# Shaping a nanobody against E. coli deoxyguanosinetriphosphate triphosphohydrolase

The target sequence, which may be one domain of the enzyme: MFSHPDVEQLELQGYRVISGLLEIYRPLLSLSLSDFTELVEKERVKRFPIESRLFHKLSTRHRLAYVEAVSKLPSDSPEFPLWEYYYRCRLLQDYISGMTDLYAWDEYRRLMAVEQ

The starting nanobody (VHH): QVQLQESGGGLVQAGGSLRLSCAASGRLPRDALMGWFRQAPGKEREFVAAVIRSGGFTYNADSVKGRFTISRDNAKNTVSLQMNSLKPEDTAVYYCAAMWEEGRSGKRHSYWGQGTQVTVSS

Folding the sequences together gives this model.
Amino acid sequence: MFSHPDVEQLELQGYRVISGLLEIYRPLLSLSLSDFTELVEKERVKRFPIESRLFHKLSTRHRLAYVEAVSKLPSDSPEFPLWEYYYRCRLLQDYISGMTDLYAWDEYRRLMAVEQ
Amino acid sequence: QVQLQESGGGLVQAGGSLRLSCAASGRLPRDALMGWFRQAPGKEREFVAAVIRSGGFTYNADSVKGRFTISRDNAKNTVSLQMNSLKPEDTAVYYCAAMWEEGRSGKRHSYWGQGTQVTVSS
Repeated sequence: MFSHPDVEQLELQGYRVISGLLEIYRPLLSLSLSDFTELVEKERVKRFPIESRLFHKLSTRHRLAYVEAVSKLPSDSPEFPLWEYYYRCRLLQDYISGMTDLYAWDEYRRLMAVEQ
Repeated sequence: QVQLQESGGGLVQAGGSLRLSCAASGRLPRDALMGWFRQAPGKEREFVAAVIRSGGFTYNADSVKGRFTISRDNAKNTVSLQMNSLKPEDTAVYYCAAMWEEGRSGKRHSYWGQGTQVTVSS
């Protein structure tokens, strides 16, 4: 007879890892529209070394989906900054939610530099 | 289908504080983004702040960073803007907005409130 506490502990760790990954990637959400647009275009911007490293870890497929969604927005619309931010949030959410539990745990450990 | 109603505007002295509220009637999807814009006389409408689902994912325009805090109460379907250290330059009509994209069709939805006046006297 085995106990379910190990399963419950793994589920709790998975939730905390996903939440922690969202917090680690928050610097990408904090960039201004113009700064994030520059980062997307150049893929690396020396002024934002942390954000550049985080952006580079996003998969190419998710980044291209973001670029396509934003490219369809009317650029002169007053709504453009809000829609860009909507798609920026979706980029991160889709990337993180697509990770396996083990991959997400390994990524979180690397980004936090946690030692055991 | 979705209606937004702002409240909390008014007159305040420079350095003062105000709290705006926006209540949404109707259902918003979980991925809906809500935010605030403002428009001063003779100026273009500009972005102020946005939040999605939780108060952990918020974004402020540079001009209000450190002074304004956006938060969302999903249970009451409201978003609030706490405005501290107000300046005369913050005088504007403040608009609430809600936006989302339908997953299957890709159709974009946007709704705007009627606006609430904020006046900051020197």

The site is largely helical. It includes the target's L22, R26 and L29, the adjoining loop, and a stretch from E79 to Q93 that is rich in aromatic and aliphatic side chains. At the start, the binder's CDR1 lies against the target's L82, Y85 and Y86, CDR2 reaches from L22 to C89, and CDR3 meets E79, W83, Y86, Y87 and R90. Framework residues help cover the target's E79, P81 and L82.

All structures here are computed, and each outcome reflects how the modelled interface is rated, with nothing measured. Every round makes replacements in the template, the best binder so far, and is judged against it. Numbering runs sequentially along each chain and follows no antibody scheme.

## CDR2 and the target's Y85

Round 1. What does T58->M/W100->I do, with one replacement in CDR2 and one in CDR3?

Result: The variant is predicted to bind worse. T58 makes a backbone hydrogen bond to the target's Y85, whereas methionine only grazes L22. W100 rests against the target's Y86, whereas isoleucine merely brushes W83. The binder shifts and its D31 loses a hydrogen bond to Y86, so the cost may extend beyond the replaced residues.

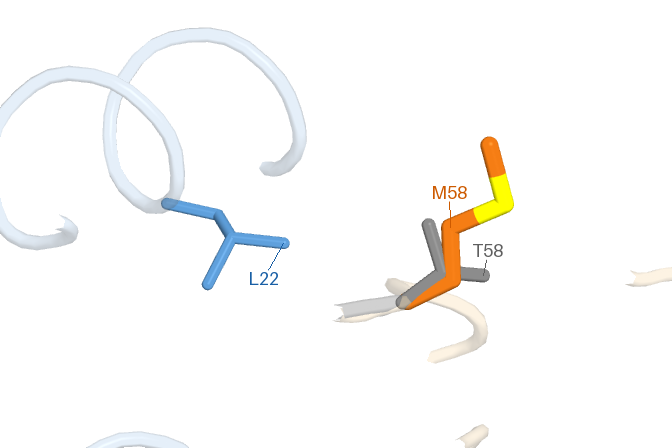
T58->M near the target's L22, with the old binder laid onto the new pose; the old side chain is gray, the new one orange and the target's residues blue. Here and below, any dashes link polar atoms that lie close in one sampled model; a bond that most other predictions lack is treated as absent in the text.

Round 2. How does isoleucine serve at three positions, F57->I/Y59->I/R108->I?

Result: This set is predicted to be harmful. F57 spans the target's L22, R26 and L29, but I57 reaches only L22. I59 still meets the target's Y85 and adds L29, but gives up S32 and the hydrogen bond to the target's L33 backbone. In CDR3, I108 keeps the target's W83 and loses L73. Isoleucine probably lacks the reach of the side chains it displaces.

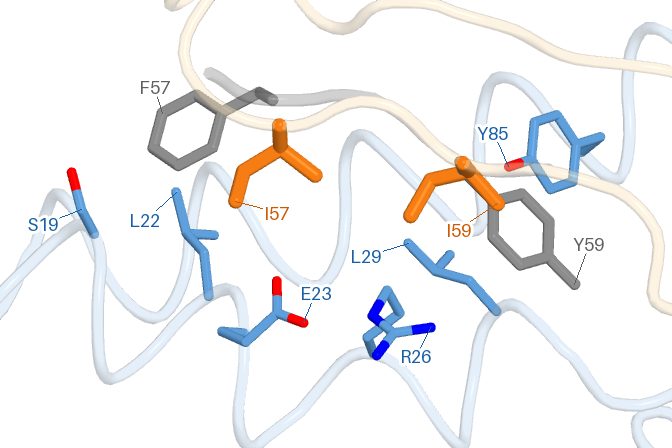
Y59->I and F57->I near the target's L22, R26, L29 and Y85, with the old binder laid onto the new pose.

Round 3. What follows from T58->I/Y59->V/E101->K?

Result: Binding is predicted to weaken. Position 58 loses its backbone bond to the target's Y85, and valine cannot repeat the bond from Y59 to the target's L33. In CDR3, E101 forms a salt bridge with the target's R90 and a hydrogen bond with Y87. Lysine makes neither, though the backbone bond to Y86 survives. Any of these losses could contribute.

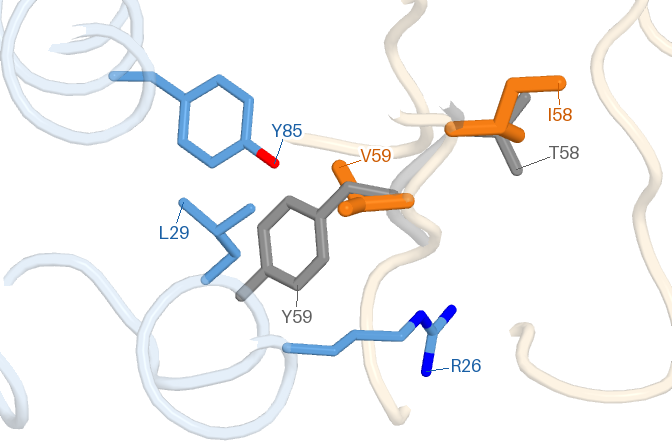
Y59->V and T58->I near the target's R26, L29 and Y85, with the old binder laid onto the new pose.

Round 4. And two polar replacements in CDR2, G56->S/T58->D?

Result: The pair is predicted to be neutral, and the template stays. G56 has no steady contact, and serine only skims the target's R26. D58 forms a salt bridge with that arginine but gives up the backbone bond to the target's Y85. One polar interaction may simply offset the other.

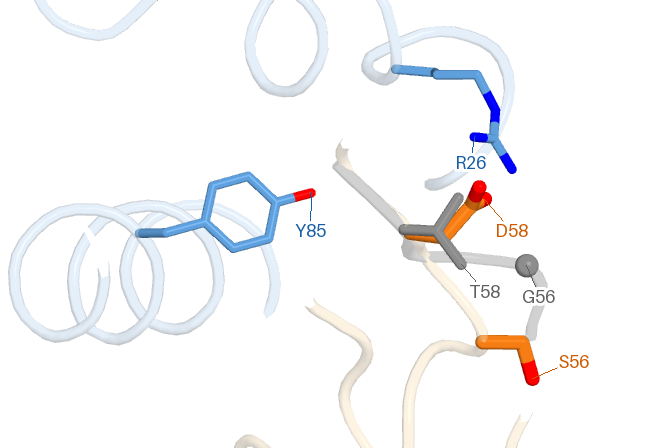
T58->D and G56->S with the target's R26 and Y85.

## CDR1 and CDR3 around the target's Y86

Round 5. What happens with L33->I/R108->Y?

Result: These replacements are predicted to be strongly deleterious. In the template, the binder's L33 nestles against the target's L82, Y85 and Y86, while R108 lies along L73 and W83. The variant cannot be placed on the target with confidence, so there are no reliable new contacts to explain the loss.

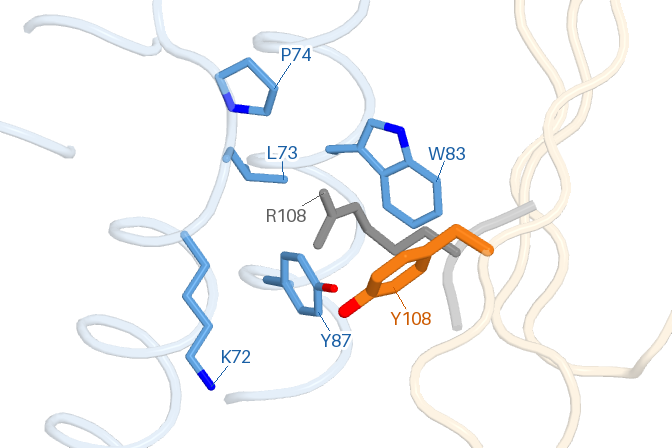
R108->Y near the target's L73, W83 and Y87, with the variant laid onto the earlier design's pose.

Round 6. How do two charged replacements fare, L33->D/E101->K?

Result: The design is predicted to bind worse. Aspartate hardly reaches the target's L82 and Y86, and a carboxylate is probably a poor match for the nonpolar surface that leucine covers. K101 lies against the target's W83 and Y86 and hydrogen bonds to Y87, but has neither the R90 salt bridge nor the backbone bond to Y86.

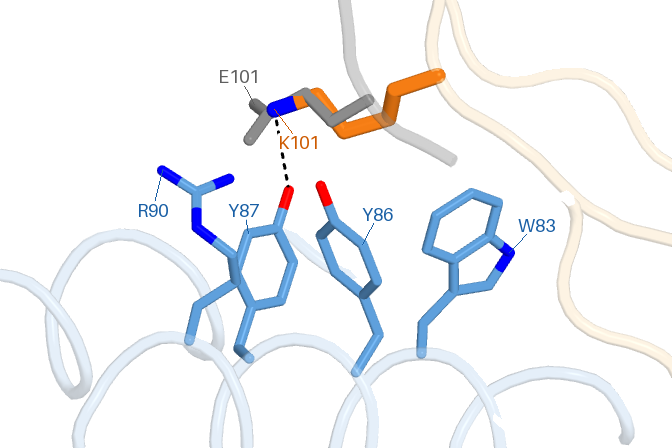
E101->K with the target's W83, Y86, Y87 and R90.

Round 7. What if two side chains become nonpolar, as in Y59->F/E101->I?

Result: The change is predicted to be harmful. F59 keeps a ring against the target's Y85, but without the hydroxyl it loses the bond to the target's L33, and the S32 contact goes too. I101 touches the target's W83, Y86 and Y87 while making none of glutamate's polar interactions. Nonpolar contact alone seems not to compensate.

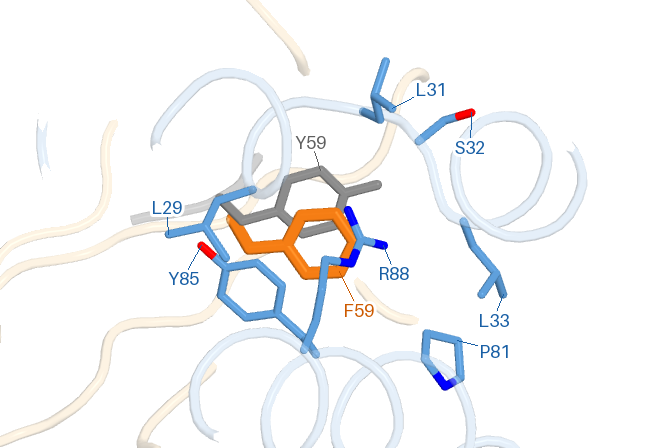
Y59->F near the target's S32, L33 and Y85.

Round 8. Where does D31->V/Y59->R/S110->G lead?

Result: Weaker binding is predicted. In CDR1, valine exchanges D31's hydrogen bond to the target's Y86 for contact with R90. R59 stays against the target's Y85 but brings positive charge close to R88, a likely repulsion. In CDR3, glycine removes S110's hydrogen bond to the target's E79. The binder's S54 gains bonds to Q93, yet the starting sequence remains the template.

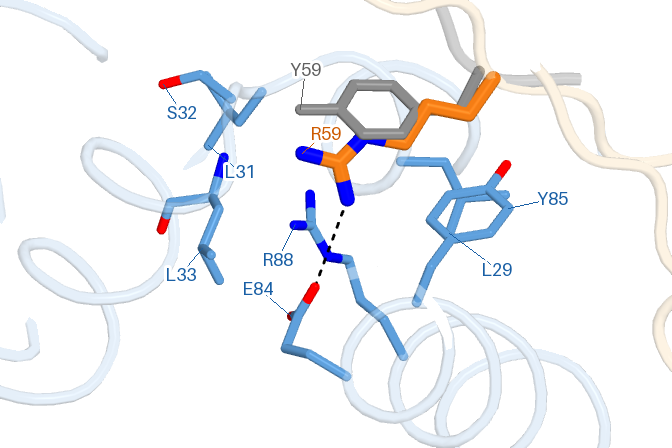
Y59->R near the target's S32, Y85 and R88.

## The surface around the target's C89

Round 9. What comes of I52->P/T58->S, both in CDR2?

Result: The pair is predicted to be beneficial and becomes the template. I52 sits against the target's C89, while proline only grazes C89 and Y85. S58 gives up threonine's backbone bond to the target's Y85, but the binder's F57 now makes one. Proline may favor a useful loop shape, though the contacts alone do not explain the gain.

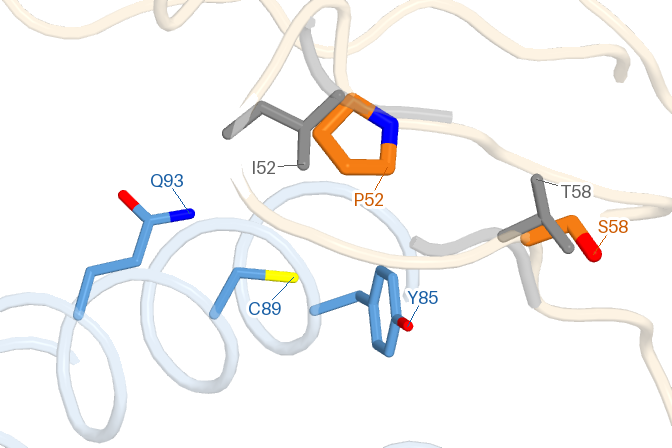
I52->P and T58->S with the target's Y85, C89 and Q93.

Round 10. On this template, what is the effect of L33->V/G55->L?

Result: Together they are predicted to strengthen binding, and both are carried forward. V33 keeps the target's L82 and Y86 while releasing Y85. G55 offers a backbone bond to the target's Q93, whereas leucine lays a side chain across L22, C89 and Q93. The binder's S54 also bonds to Q93, and P52 settles against C89. Fuller coverage of this patch is a plausible cause, although neither replacement is tested alone.

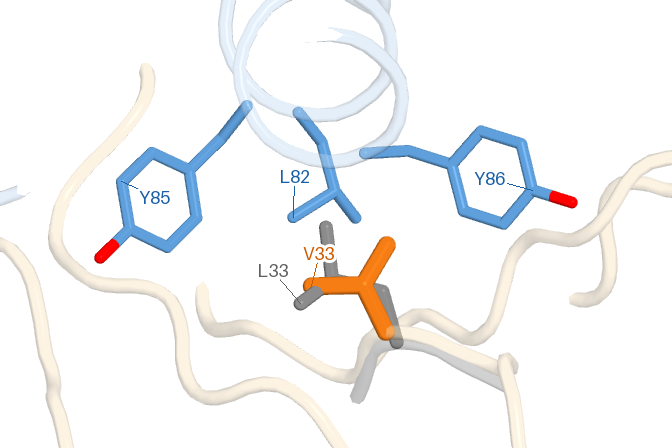
L33->V with the target's L82, Y85 and Y86.

## The edge at the target's E79 and L82

Round 11. How does the interface take S54->M/A97->R?

Result: The variant is predicted to bind far worse. Methionine loses serine's hydrogen bond to the target's Q93. At the base of CDR3, A97 scarcely reaches the target's L82, while arginine contacts it and forms a salt bridge with E79. Meanwhile the binder's V33 leaves L82, L55 leaves C89 and M99 leaves E79. A new salt bridge need not pay for what is lost around it.

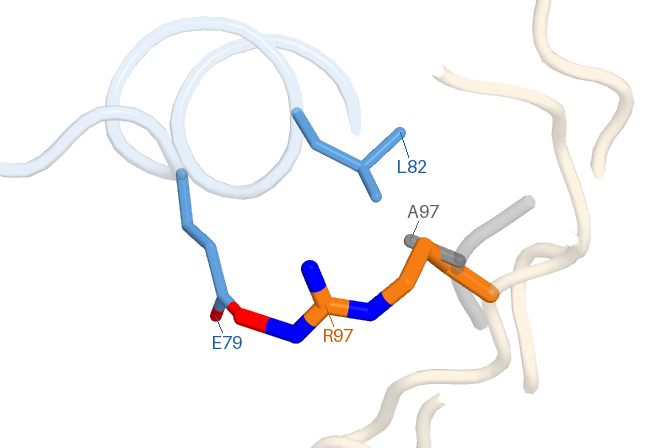
A97->R with the target's E79 and L82.

Round 12. What about the larger side chains of D31->E/M99->F?

Result: They are predicted to be harmless, with no clear gain, so the template is unchanged. E31 stays against the target's Y86 without aspartate's hydrogen bond. F99 covers the target's E79, L82 and W83 just as methionine does, suggesting that this spot accepts different large nonpolar groups.

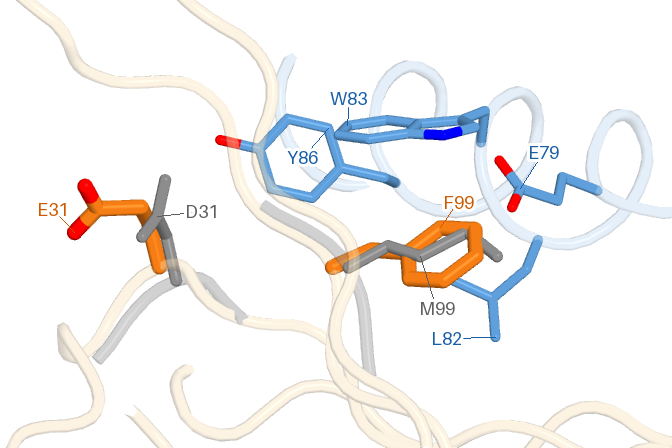
M99->F and D31->E with the target's E79, L82, W83 and Y86.

## Across the face from the target's L22 to L82

Round 13. What does P52->F/F57->W/S58->T do to CDR2?

Result: The set is predicted to be helpful and becomes the template. Where proline meets only the target's C89, F52 spreads over Y86, C89, R90 and Q93. W57 keeps the target's L22, R26 and L29, lets go of E23, and adds C89 and L92. T58 restores its backbone bond to the target's Y85, and the binder's D31 moves from Y86 to a salt bridge with R90. The broad rings probably fill this surface more completely, but the three replacements share the credit.

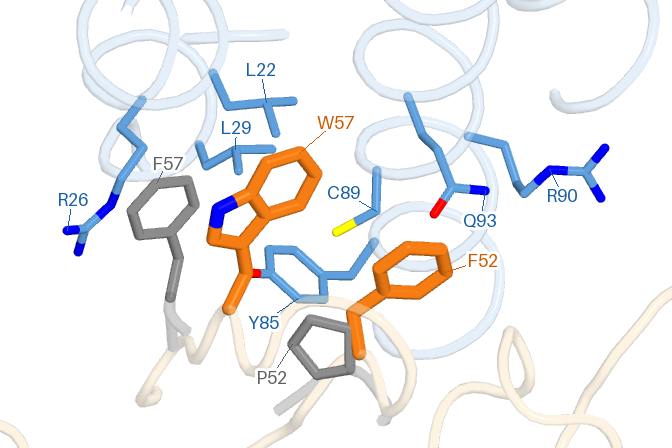
F57->W and P52->F with the target's L22, R26, L29, C89, R90 and Q93.

Round 14. How does F52->L/M99->N/W100->I compare?

Result: Binding is predicted to weaken sharply. Of the target residues under F52, leucine keeps only C89. N99 loses the target's E79 and puts a polar amide against L82 and W83. I100 gives up the target's Y86, as in round 1, and the binder's E101 loses its backbone bond there. Reduced coverage in both loops, especially around Y86, is a likely cause.

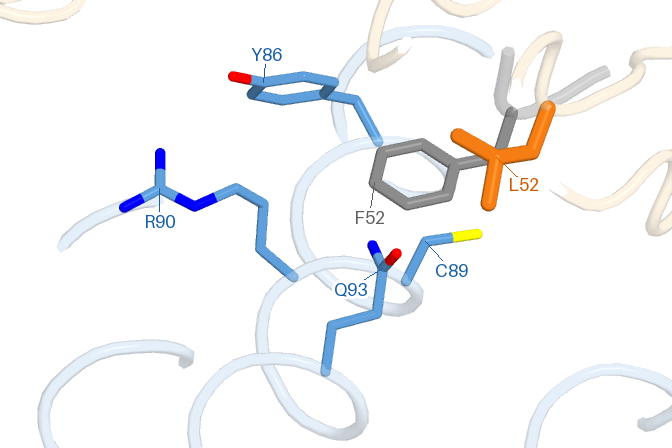
F52->L with the target's Y86, C89, R90 and Q93.

Round 15. What do two leucines in CDR3 bring, A97->L/M99->L?

Result: The outcome is predicted to be neutral, and neither is kept. L97 reaches the target's E79 and L82, which alanine does little to cover. L99 keeps the target's L82 and W83 and exchanges E79 for Y86. The pair appears to redistribute contact over much the same surface.

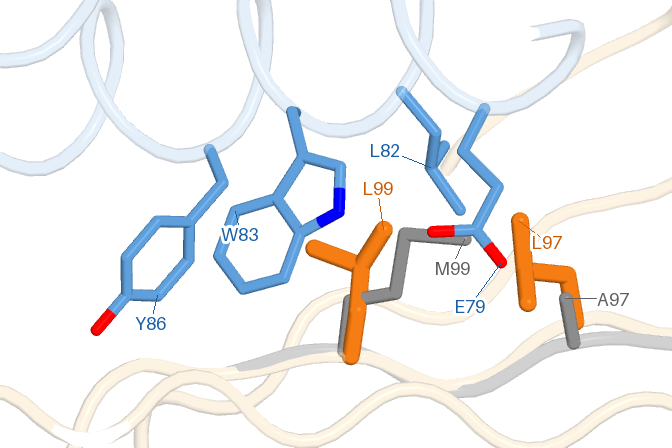
M99->L and A97->L with the target's E79, L82, W83 and Y86.

Round 16. What happens with G35->F/T58->G/Y59->L?

Result: The combination is predicted to be very harmful. G35, in CDR1, only brushes the target's L82, while phenylalanine presses against Y85 and Y86. G58 loses the backbone bond to the target's Y85, and L59 moves from S32 and Y85 to R26 and L29. The whole binder shifts, and its D31 loses the R90 salt bridge. The new ring may leave too little room for the earlier fit.

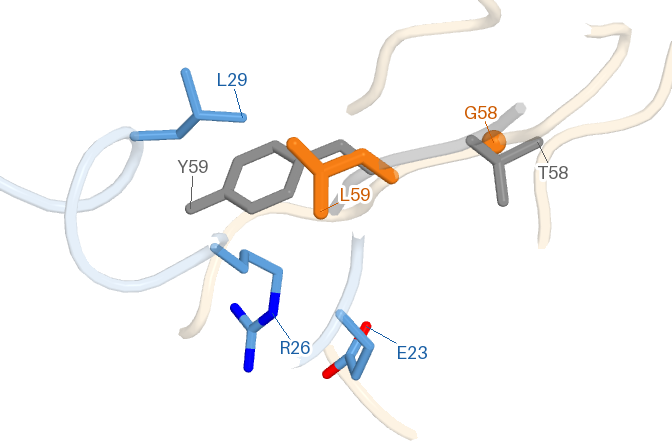
Y59->L and T58->G near the target's E23, R26 and L29, with the old binder laid onto the new pose.

Round 17. And G35->R/F52->M?

Result: This variant, too, is predicted to bind much worse. R35 contacts the target's L82 and hydrogen bonds to its backbone, but the binder's V33, F47 and A50 lose contact with L82, P81 and Y85, respectively. M52 keeps the target's C89 and Q93 without reaching Y86 or R90. Crowding at 35 and thinner coverage at 52 could both matter.

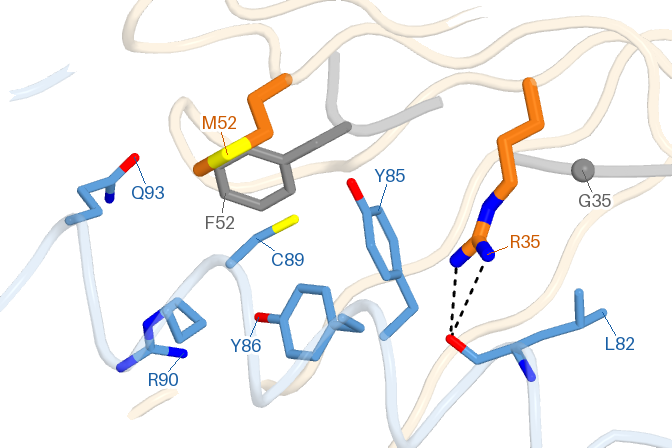
F52->M and G35->R with the target's L82, Y86, C89, R90 and Q93.

Round 18. What is the effect of F52->L/S54->T/A97->I?

Result: The replacements are predicted to be strongly deleterious. L52 again meets only the target's C89, and T54 fails to keep serine's hydrogen bond to Q93. I97 reaches the target's E79 and L82, much as leucine does in the neutral round 15. That comparison points toward the CDR2 losses, though isoleucine's branching could also play a part.

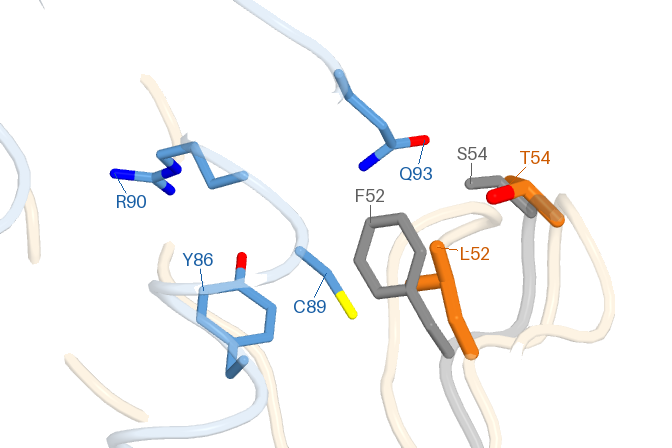
F52->L and S54->T with the target's Y86, C89, R90 and Q93.

## What this target wants from a binder

The best design overall comes from round 13: QVQLQESGGGLVQAGGSLRLSCAASGRLPRDAVMGWFRQAPGKEREFVAAVFRSLGWTYNADSVKGRFTISRDNAKNTVSLQMNSLKPEDTAVYYCAAMWEEGRSGKRHSYWGQGTQVTVSS

It differs from the start by L33->V/I52->F/G55->L/F57->W. Its interface is modelled with confidence, and it is predicted to bind far better than the starting nanobody.

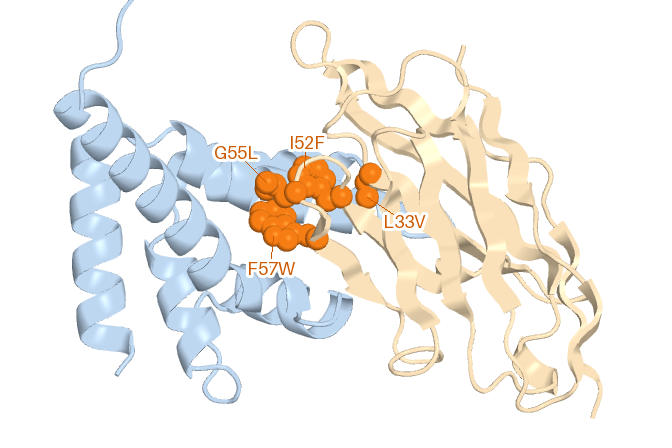
The whole final complex, with the target in pale blue, the binder in pale orange and the side chains that differ from the start as orange spheres.

The predictions favor broad nonpolar coverage from CDR2: phenylalanine at 52 over the target's Y86, C89, R90 and Q93, leucine at 55 against L22 and Q93, and tryptophan at 57 reaching from L22 to L92. Around these, they favor S54 bonded to the target's Q93, Y59 against S32 and Y85, and a backbone bond to Y85, here supplied by T58.

In CDR1, the favored design has valine at 33 against the target's L82 and Y86, and an acidic residue at 31 near R90. CDR3 covers the target's L82 and W83 with a sizeable nonpolar residue at 99, where methionine, phenylalanine and leucine all appear acceptable. It also retains W100 and E101 against the target's Y86, R108 along L73 and W83, and S110 bonded to E79. The framework's F37, F47 and W112 complete that edge.

The predictions argue against bulk at 35, aspartate or isoleucine at 33, leucine or methionine in place of F52, and giving up S54, Y59, W100 or E101. Because every round combines replacements, these preferences rest on patterns and cannot be assigned firmly to single residues. Overall, the predictions favor side chains that extend coverage while preserving the surrounding fit, and an added salt bridge or hydrogen bond does not by itself ensure a gain.